# Side-chain requirements for a nanobody against a Sphingobacterium phage-associated protein

A site that mixes hydrophobic side chains with tyrosines, lysines and arginine poses a dual chemical problem: a binder must bury nonpolar surface while providing partners for the polar groups that it removes from water. The phage-associated protein from Sphingobacterium presented such a site to a nanobody (VHH). All structures and binding effects were computed rather than measured.

Target sequence: MKFDIFEYFIFKSLIHLQTNGKDNDLSILKCVKLCFFFSTVEDEEGDSLLETFNDIYAMPLGHVEASIYSAMKNDNYRFFSFDRVKTSLKVDRLSFDNFDQEIKIIVDRKFQILLTKNPNLLFMSAYDLVELSHQWFSWRYFYSEAKKNSLLKMKIPTEVVKTENKIYLF

Starting nanobody: QVQLQESGGGLVQAGGSLRLSCAASGYIYIIYEMGWYRQAPGKEREFVAAIYRGGGTDYADSVKGRFTISRDNAKNTVYLQMNSLKPEDTAVYYCAAVLLGDIDTLYWGQGTQVTVSS

Backbone model:
Amino acid sequence: MKFDIFEYFIFKSLIHLQTNGKDNDLSILKCVKLCFFFSTVEDEEGDSLLETFNDIYAMPLGHVEASIYSAMKNDNYRFFSFDRVKTSLKVDRLSFDNFDQEIKIIVDRKFQILLTKNPNLLFMSAYDLVELSHQWFSWRYFYSEAKKNSLLKMKIPTEVVKTENKIYLF
Amino acid sequence: QVQLQESGGGLVQAGGSLRLSCAASGYIYIIYEMGWYRQAPGKEREFVAAIYRGGGTDYADSVKGRFTISRDNAKNTVYLQMNSLKPEDTAVYYCAAVLLGDIDTLYWGQGTQVTVSS
């Protein structure tokens, strides 16, 4: 569920870039940042994807969903591979015809909400997305706590991310 | 790959000062954060200070007010000014860096010895 939701979100993101005449700059870092913001948006019922994307750490470059990131490093996605520069296809032809329709509905809905929050989010550089993530209480507090304990990272309780003020633009 | 070279360590009496330097070279990505850690004999490595690309800084409580981290962007060099040194500051000091392209990697220098005698 989590990994299929993420991979379909990446597909939607690539199409959005292409449709708007933008180059594919979906590096590992940019994908990880976008995953965080995508996971936090709330639908009309107030539901986010944070119960699904619940393995979030405060790290030097912002919020990181650890299981999503680990699967990127291990090349464990069905359709895409990720490097420091961009996202690439692993398959000759991309098809979601047999993809779970529930996942498509969830992602399409949340993706539209994300774009409503910031129409330019997917066009921001990885650096700007890192700086935006650094404005969140969840990152500021827990990264500071990590430093105080001489740690590189600290897990952020899901409830903190669910209840904090959400920031999608500067 | 990024290379970090520390310098400026040595022997100093309590109450004295030292300035450590760390020069970064060989990298192809933006350095997002640079900092200092230290390790005393028989102890775990601990955070000392960091400076971020935007100019913000963080310090461990044990050094706050005595140590100042700064950066010379033209030279890709970070400095640690250590004032009012105490015997407890005796340690090997390591430079560390975070690169914008590397999410979970902290790059380390070889370390420089600082010894504070009473």
């Amino acid at each position: 569920m989590k990994f299929d939701i993420f991979e379909y979100f990446i597909f939607k993101s690539l199409i959005h870039l292409q449709t708007n005449g933008k180059d594919n700059d979906l590096s590992i870092l940019k994908c990880v940042k976008l995953c965080f913001f995508f996971s936090t948006v709330e639908d009309e019922e107030g539901d986010s994807l944070l119960e699904t994307f619940n393995d979030i750490y405060a790290m030097p470059l912002g919020h990181v969903e650890a299981s999503i990131y680990s699967a990127m490093k291990n090349d464990n996605y069905r359709f895409f591979s990720f490097d420091r520069v961009k996202t690439s296809l692993k398959v000759d032809r991309l098809s979601f015809d047999n993809f779970d329709q529930e996942i498509k509905i969830i992602v399409d809905r949340k993706f539209q909400i994300l774009l409503t929050k910031n129409p330019n989010l997917l066009f921001m550089s990885a650096y700007d997305l890192v700086e935006l993530s650094h404005q969140w209480f969840s990152w500021r507090y827990f990264y500071s706590e990590a430093k105080k304990n001489s740690l590189l990272k600290m897990k952020i309780p899901t409830e903190v991310v669910k209840t904090e003020n959400k920031i999608y633009l500067f | 790959q990024v290379q970090l070279q520390e310098s400026g360590g040595g022997l100093v009496q309590a109450g004295g000062s030292l300035r450590l330097s760390c020069a970064a070279s060989g990298y192809i990505y933006i350095i997002y954060e640079m900092g200092w850690y230290r390790q005393a004999p028989g102890k775990e490595r601990e955070f000392v200070a960091a400076i971020y690309r935007g100019g913000g800084t963080d310090y461990a409580d044990s050094v706050k007010g005595r140590f100042t981290i700064s950066r010379d962007n033209a030279k890709n060099t970070v400095y640690l000014q250590m004032n009012s040194l105490k015997p407890e500051d005796t340690a090997v000091y390591y430079c560390a860096a975070v690169l914008l392209g590397d999410i979970d990697t902290l790059y380390w220098g070889q370390g420089t010895q600082v010894t504070v005698s009473s």

Residues were numbered sequentially along each chain, not by an antibody scheme. Every swap was made in the binder, and each candidate was built from and compared with the current lead, the best design up to that point.

## CDR3 and the flanking loops

The predicted affinity of Tyr52Phe/Gly101Tyr/Leu106Arg was improved over the starting design. In CDR3, Gly101 had only grazed target Arg84, whereas Tyr101 lay against target Ser27, Leu29 and Ala126. Arg106 replaced a leucine with no stable contact, hydrogen-bonding to target Tyr143 and resting against Leu152. In CDR2, residue 52 gave up its packing with target Tyr143, and the salt bridge to target Lys147 passed from binder Glu33 to Asp58. The added CDR3 contacts plausibly contributed, although no swap was isolated. All three were carried forward.

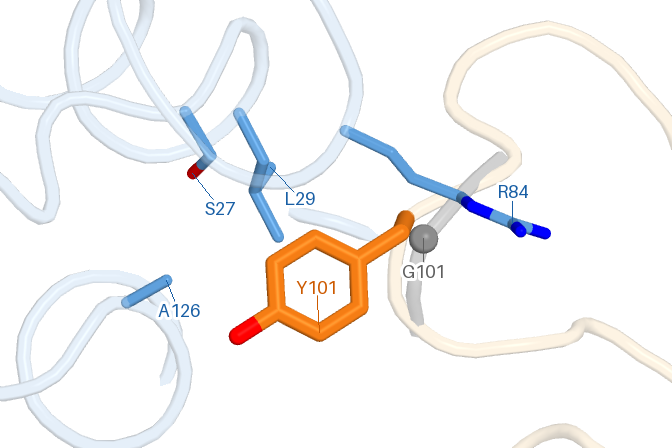
Gly101Tyr beside target Ser27, Leu29, Arg84 and Ala126, with the old side chain gray, the new one orange and target residues blue. In every panel, a dashed line is a polar contact in that particular model; some don't hold up in repeat predictions, and the text doesn't count them.

The binder with Tyr101Glu/Arg106Ser was expected to bind less avidly than the current lead. Glu101 lay against target Arg84 instead of the surface that the tyrosine ring had covered, and the short Ser106 reached neither target Tyr143 nor Leu152. Recovery of the salt bridge between binder Glu33 and target Lys147 apparently did not offset these losses.

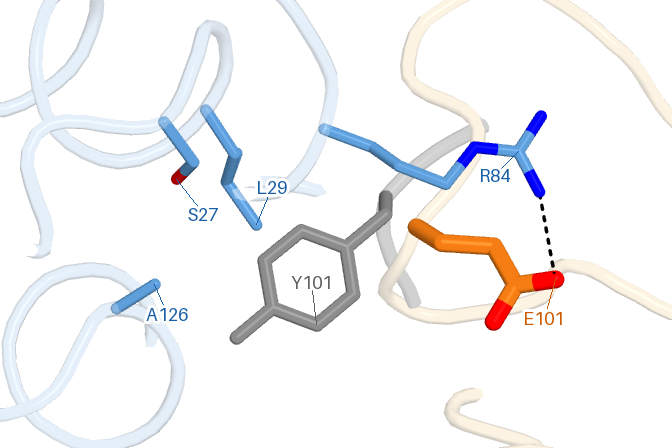
Tyr101Glu with target Ser27, Leu29, Arg84 and Ala126.

Tyr29Phe/Ile103Phe/Arg106Lys was predicted to be strongly affinity-reducing. In the current lead, binder Tyr29 and Arg106 hydrogen-bonded to target Arg84 and Tyr143, respectively, while Ile103 nestled against target Ile28, Leu29 and Tyr69. The candidate could not be placed reliably on the target, so loss of the tyrosine hydroxyl or crowding by Phe103 remained conjectural explanations.

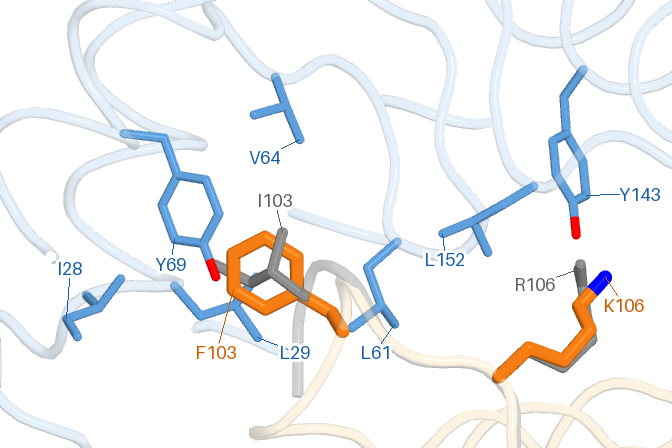
Ile103Phe and Arg106Lys with target residues including Ile28, Leu29, Tyr69, Tyr143 and Leu152.

The computed affinity of Tyr29Glu/Leu100Trp/Asp104Ile was severely compromised. The swaps removed the ring beside target Arg84, enlarged a side chain lying against target Leu29 and Tyr127, and deleted the carboxylate that had engaged target Tyr69 and Lys73. No dependable binding geometry emerged, and the steric and electrostatic effects could not be separated.

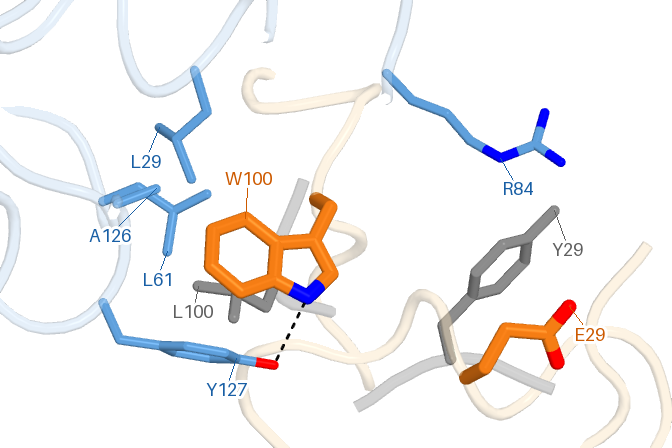
Leu100Trp and Tyr29Glu with target Leu29, Leu61, Arg84, Ala126 and Tyr127.

## Acidic residues facing target Tyr143 and Lys147

With Glu33Trp/Asp58Tyr, the binder was expected to bind far less avidly than the current lead. Binder Glu33, in CDR1, had hydrogen-bonded to target Tyr143, and Asp58, in CDR2, had formed a salt bridge with target Lys147. Bulky, neutral rings probably suited these polar partners less well than carboxylates, although the modelled complex was too uncertain to show any new contacts.

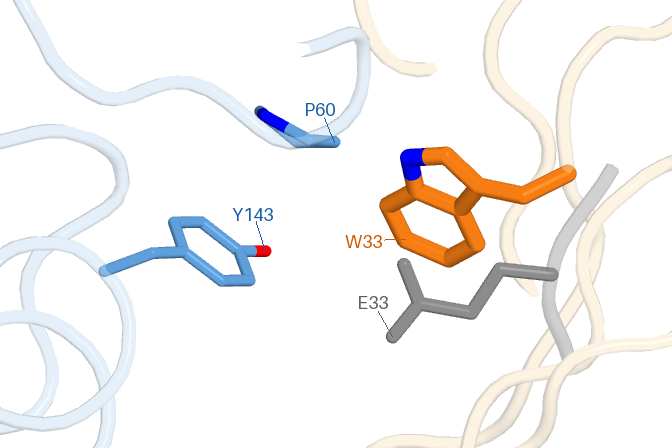
Glu33Trp with target Pro60 and Tyr143.

## The hydrophobic surface around target Leu29 and Tyr127

Ile103Pro was annotated in the prediction as strongly affinity-reducing. Pro103 touched target Leu61 in place of Ile28, Leu29 and Tyr69, and binder Val98 lost its own contact with that leucine. Proline has less reach than isoleucine and restricts the backbone, so it may have reshaped CDR3. New packing by binder Glu33 and Phe52 did not appear to compensate.

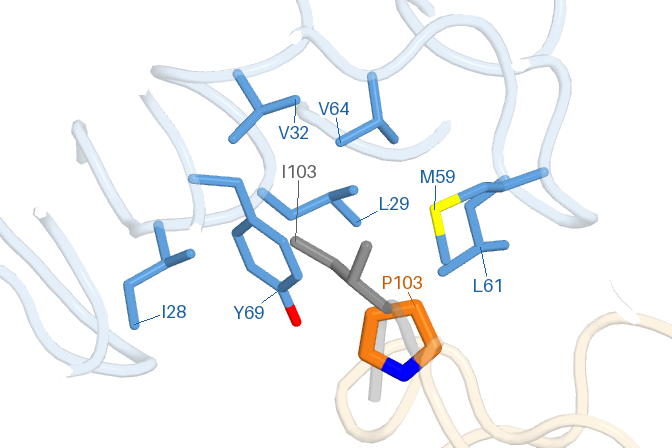
Ile103Pro with target residues including Ile28, Leu29, Leu61 and Tyr69.

The predicted affinity of Arg53Leu was essentially unaltered. Both side chains at this CDR2 position lay against target Tyr127, which suggested that the ring needed only a neighbouring surface and gained little from the positive charge. The swap was not carried forward.

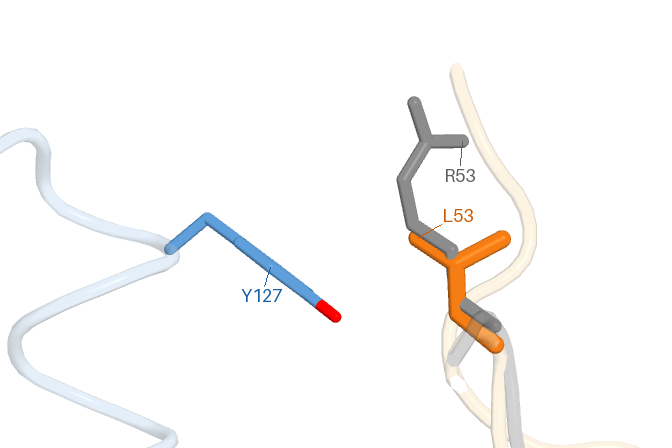
Arg53Leu with target Tyr127.

The Tyr29Asp/Ile103Leu/Thr105Trp candidate was expected to bind much less avidly than the current lead. Despite its complementary charge, Asp29 did not maintain the contact with target Arg84. Leu103 still met target Leu29 and Tyr69, exchanging Ile28 for Val32, while Trp105 found no stable partner where threonine had brushed target Leu152. Binder Glu33 also lost its hydrogen bond to target Tyr143, leaving several possible causes.

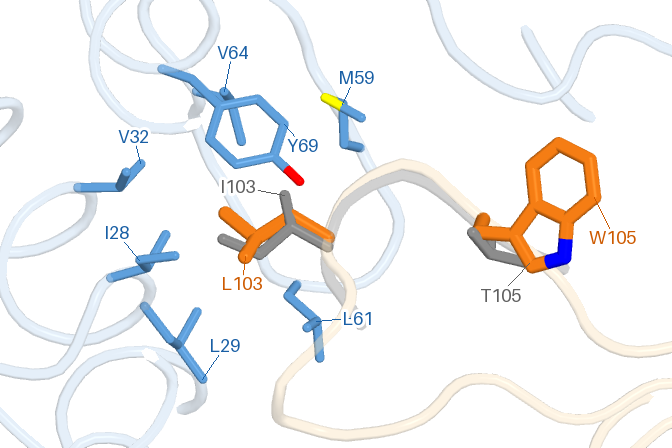
Ile103Leu and Thr105Trp with target residues including Ile28, Leu29, Val32 and Tyr69.

Leu100Phe was predicted to be affinity-enhancing. The phenyl ring kept the leucine's contacts with target Leu29 and Tyr127 and extended to Leu61, Ala126 and Val130, consistent with more complete filling of a hydrophobic recess. Binder Glu33 also regained its salt bridge to target Lys147, and binder Phe52 reached target Trp139. This single swap was incorporated into the current lead.

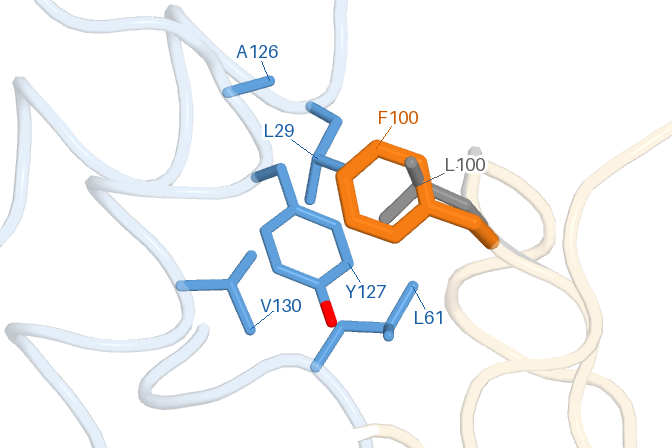
Leu100Phe with target Leu29, Leu61, Ala126, Tyr127 and Val130.

## Partners for target Arg84 and Lys73

The modelled affinity of Tyr29Val/Asp102Leu was severely compromised. Target Arg84 had been held by packing and a hydrogen bond from binder Tyr29, and by a salt bridge from Asp102. Val29 made no lasting contact, and Leu102 merely skimmed target Leu61. Binder Phe100 and Tyr101 also lost packing, suggesting that the interactions with the arginine helped to position CDR3.

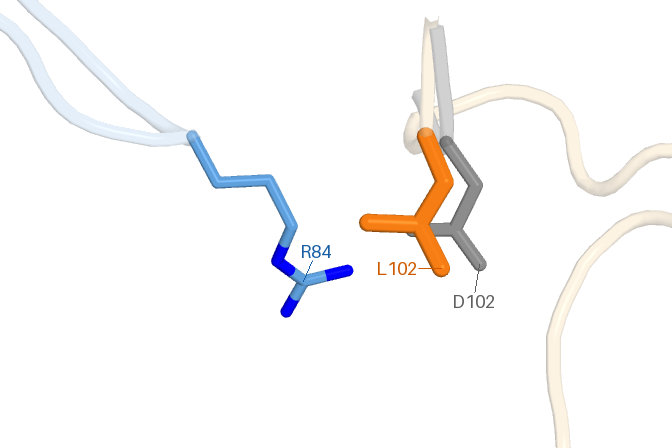
Asp102Leu with target Arg84.

The binder with Ile28Thr/Asp102Glu was expected to bind more avidly than the current lead. Glu102 preserved the salt bridge to target Arg84, and binder residue 28 had no stable target contact before or after. Nearby, binder Ile30 gained packing against target Tyr127. The longer acid or a small CDR1 adjustment may have helped, but the contacts did not clearly explain the gain. Both swaps were carried forward.

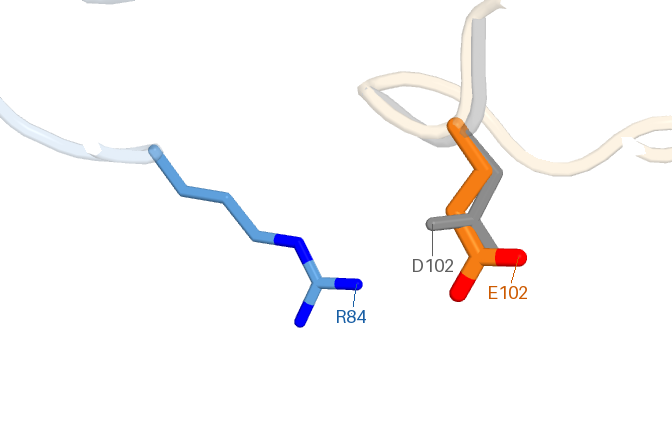
Asp102Glu with target Arg84.

The computed annotation for Asp104Asn was affinity-reducing. Binder Asp104 had lain against target Tyr69, hydrogen-bonded to it and formed a salt bridge with Lys73, whereas Asn104 only contacted target Met59. Because the two side chains are similar in size, the result pointed to a need for the charged carboxylate.

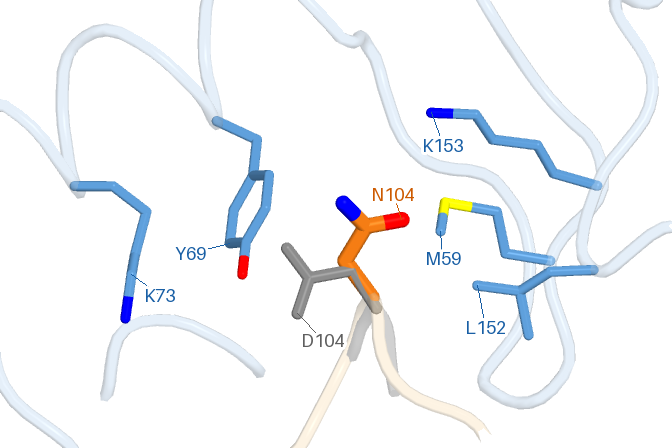
Asp104Asn with target residues including Met59, Tyr69 and Lys73.

## The aromatic face from target Tyr127 to Tyr143

The predicted affinity of Tyr32Asp/Arg106Gly was greatly compromised. In CDR1, Tyr32 had been seated among target Leu61, Tyr127, Val130, Glu131 and His134, hydrogen-bonding to the last two. Aspartate removed that ring and could have brought a repulsive charge near target Glu131, while Gly106 offered no side chain for target Tyr143 or Leu152. The candidate had no well-defined placement, and neither swap could be blamed alone.

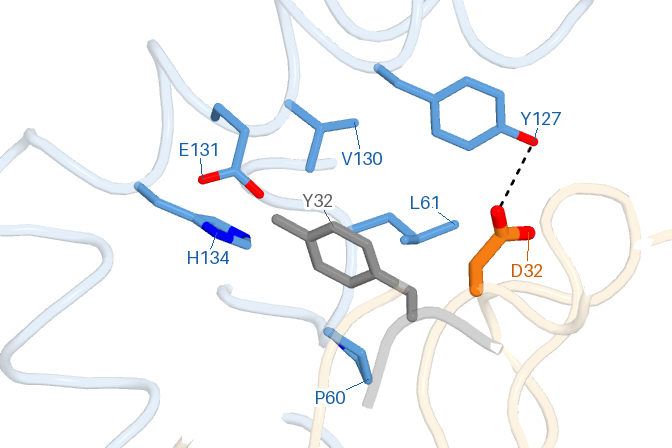
Tyr32Asp with target Pro60, Leu61, Tyr127, Val130, Glu131 and His134.

With Phe52Met/Phe100Ile/Tyr101Gln, binding was expected to be less avid than for the current lead. Met52 only grazed target Trp139 and Tyr143, against which phenylalanine had rested, and Ile100 kept only target Leu29 and Tyr127 as partners. Gln101 added a hydrogen bond to target Ser27 and contact with Arg84, but these gains seemed insufficient to replace the aromatic packing and the lost salt bridge from binder Glu33.

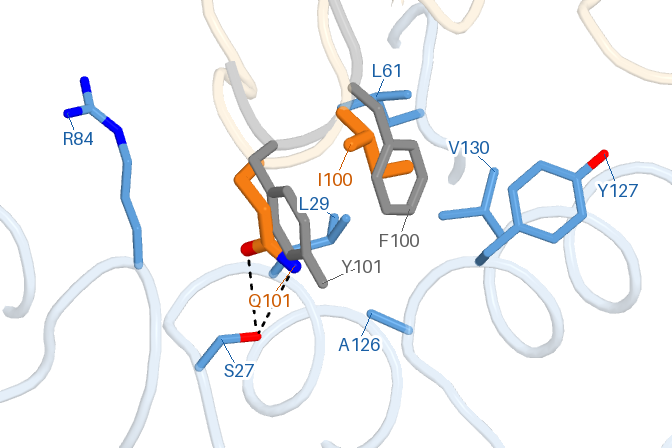
Phe100Ile and Tyr101Gln with target residues including Ser27, Leu29, Leu61, Arg84 and Tyr127.

Ile30Leu/Phe52Tyr/Ile103Asn was predicted to be strongly affinity-reducing. Leu30 lost contact with target Tyr127, and Tyr52 traded packing against target Trp139 and Tyr143 for a hydrogen bond to Lys147. Asn103 stayed beside target Met59 but left Leu29 and Tyr69, hydrogen-bonding instead to the backbone of target Leu61. Together, the new polar contacts appeared to be poor substitutes for nonpolar burial.

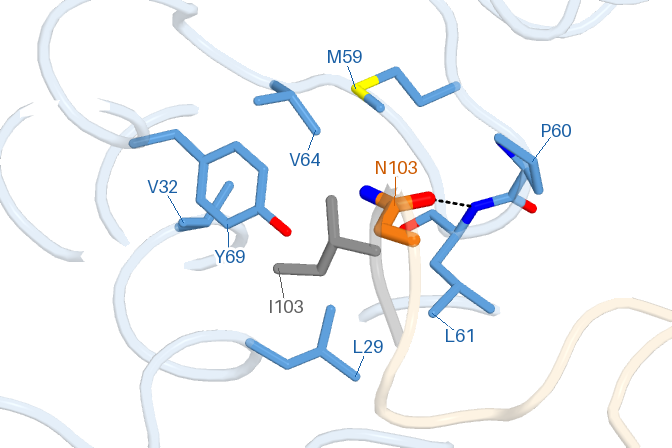
Ile103Asn with target residues including Leu29, Met59, Leu61 and Tyr69.

The computed affinity of Arg106Lys was compromised. Lysine retained the positive charge and the contact with target Leu152 but lacked the hydrogen bond to target Tyr143, and binder Ile30 and Tyr37 lost packing elsewhere. The reach and hydrogen-bonding geometry of the guanidinium group therefore seemed to matter beyond its charge.

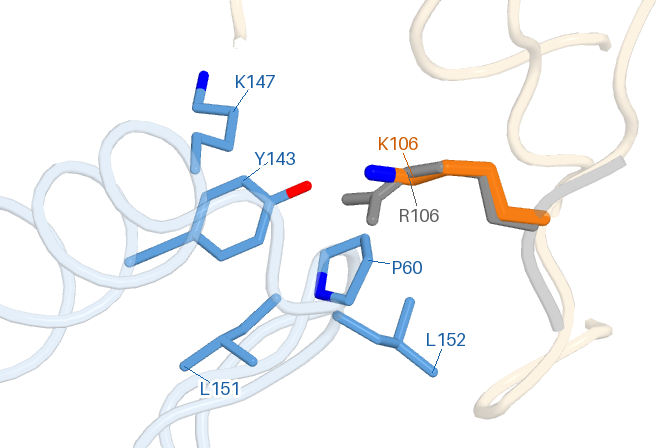
Arg106Lys with target residues including Tyr143 and Leu152.

## The whole interface

The best design was the candidate that introduced Ile28Thr/Asp102Glu. It differed from the start by Ile28Thr/Tyr52Phe/Leu100Phe/Gly101Tyr/Asp102Glu/Leu106Arg and was predicted to bind far better, with a confidently modelled interface.

Final nanobody: QVQLQESGGGLVQAGGSLRLSCAASGYTYIIYEMGWYRQAPGKEREFVAAIFRGGGTDYADSVKGRFTISRDNAKNTVYLQMNSLKPEDTAVYYCAAVLFYEIDTRYWGQGTQVTVSS

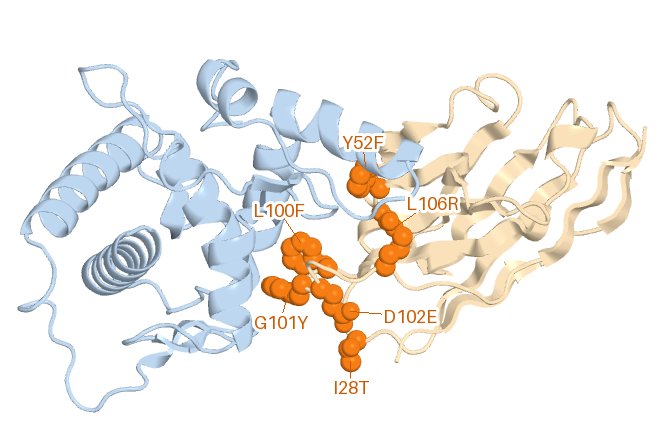
The final complex, with the target pale blue, the binder pale orange and side chains that differ from the start shown as orange spheres.

The predictions favored a binder whose CDR3 combined hydrophobic packing with precisely placed charged groups. Single swaps gave the clearest support to Phe100 in the recess formed by target Leu29, Leu61, Ala126, Tyr127 and Val130, to Ile103 against target Leu29 and Tyr69, to Asp104 opposite target Tyr69 and Lys73, and to Arg106 beside target Tyr143.

Combined swaps gave less direct support to aromatic side chains at binder positions 32, 52 and 101, to the acids Glu33 and Asp58 facing target Tyr143 and Lys147, and to Tyr29 with an acid at position 102 around target Arg84. Binder position 53 accepted either arginine or leucine.

The predictions disfavored proline at binder position 103, as well as candidates that replaced Tyr29, removed interfacial rings or exchanged paired acids for hydrophobic residues. Even the conservative Asp104Asn and Arg106Lys lowered predicted affinity, so the favored side chains matched their target partners in charge, reach and hydrogen-bonding geometry together.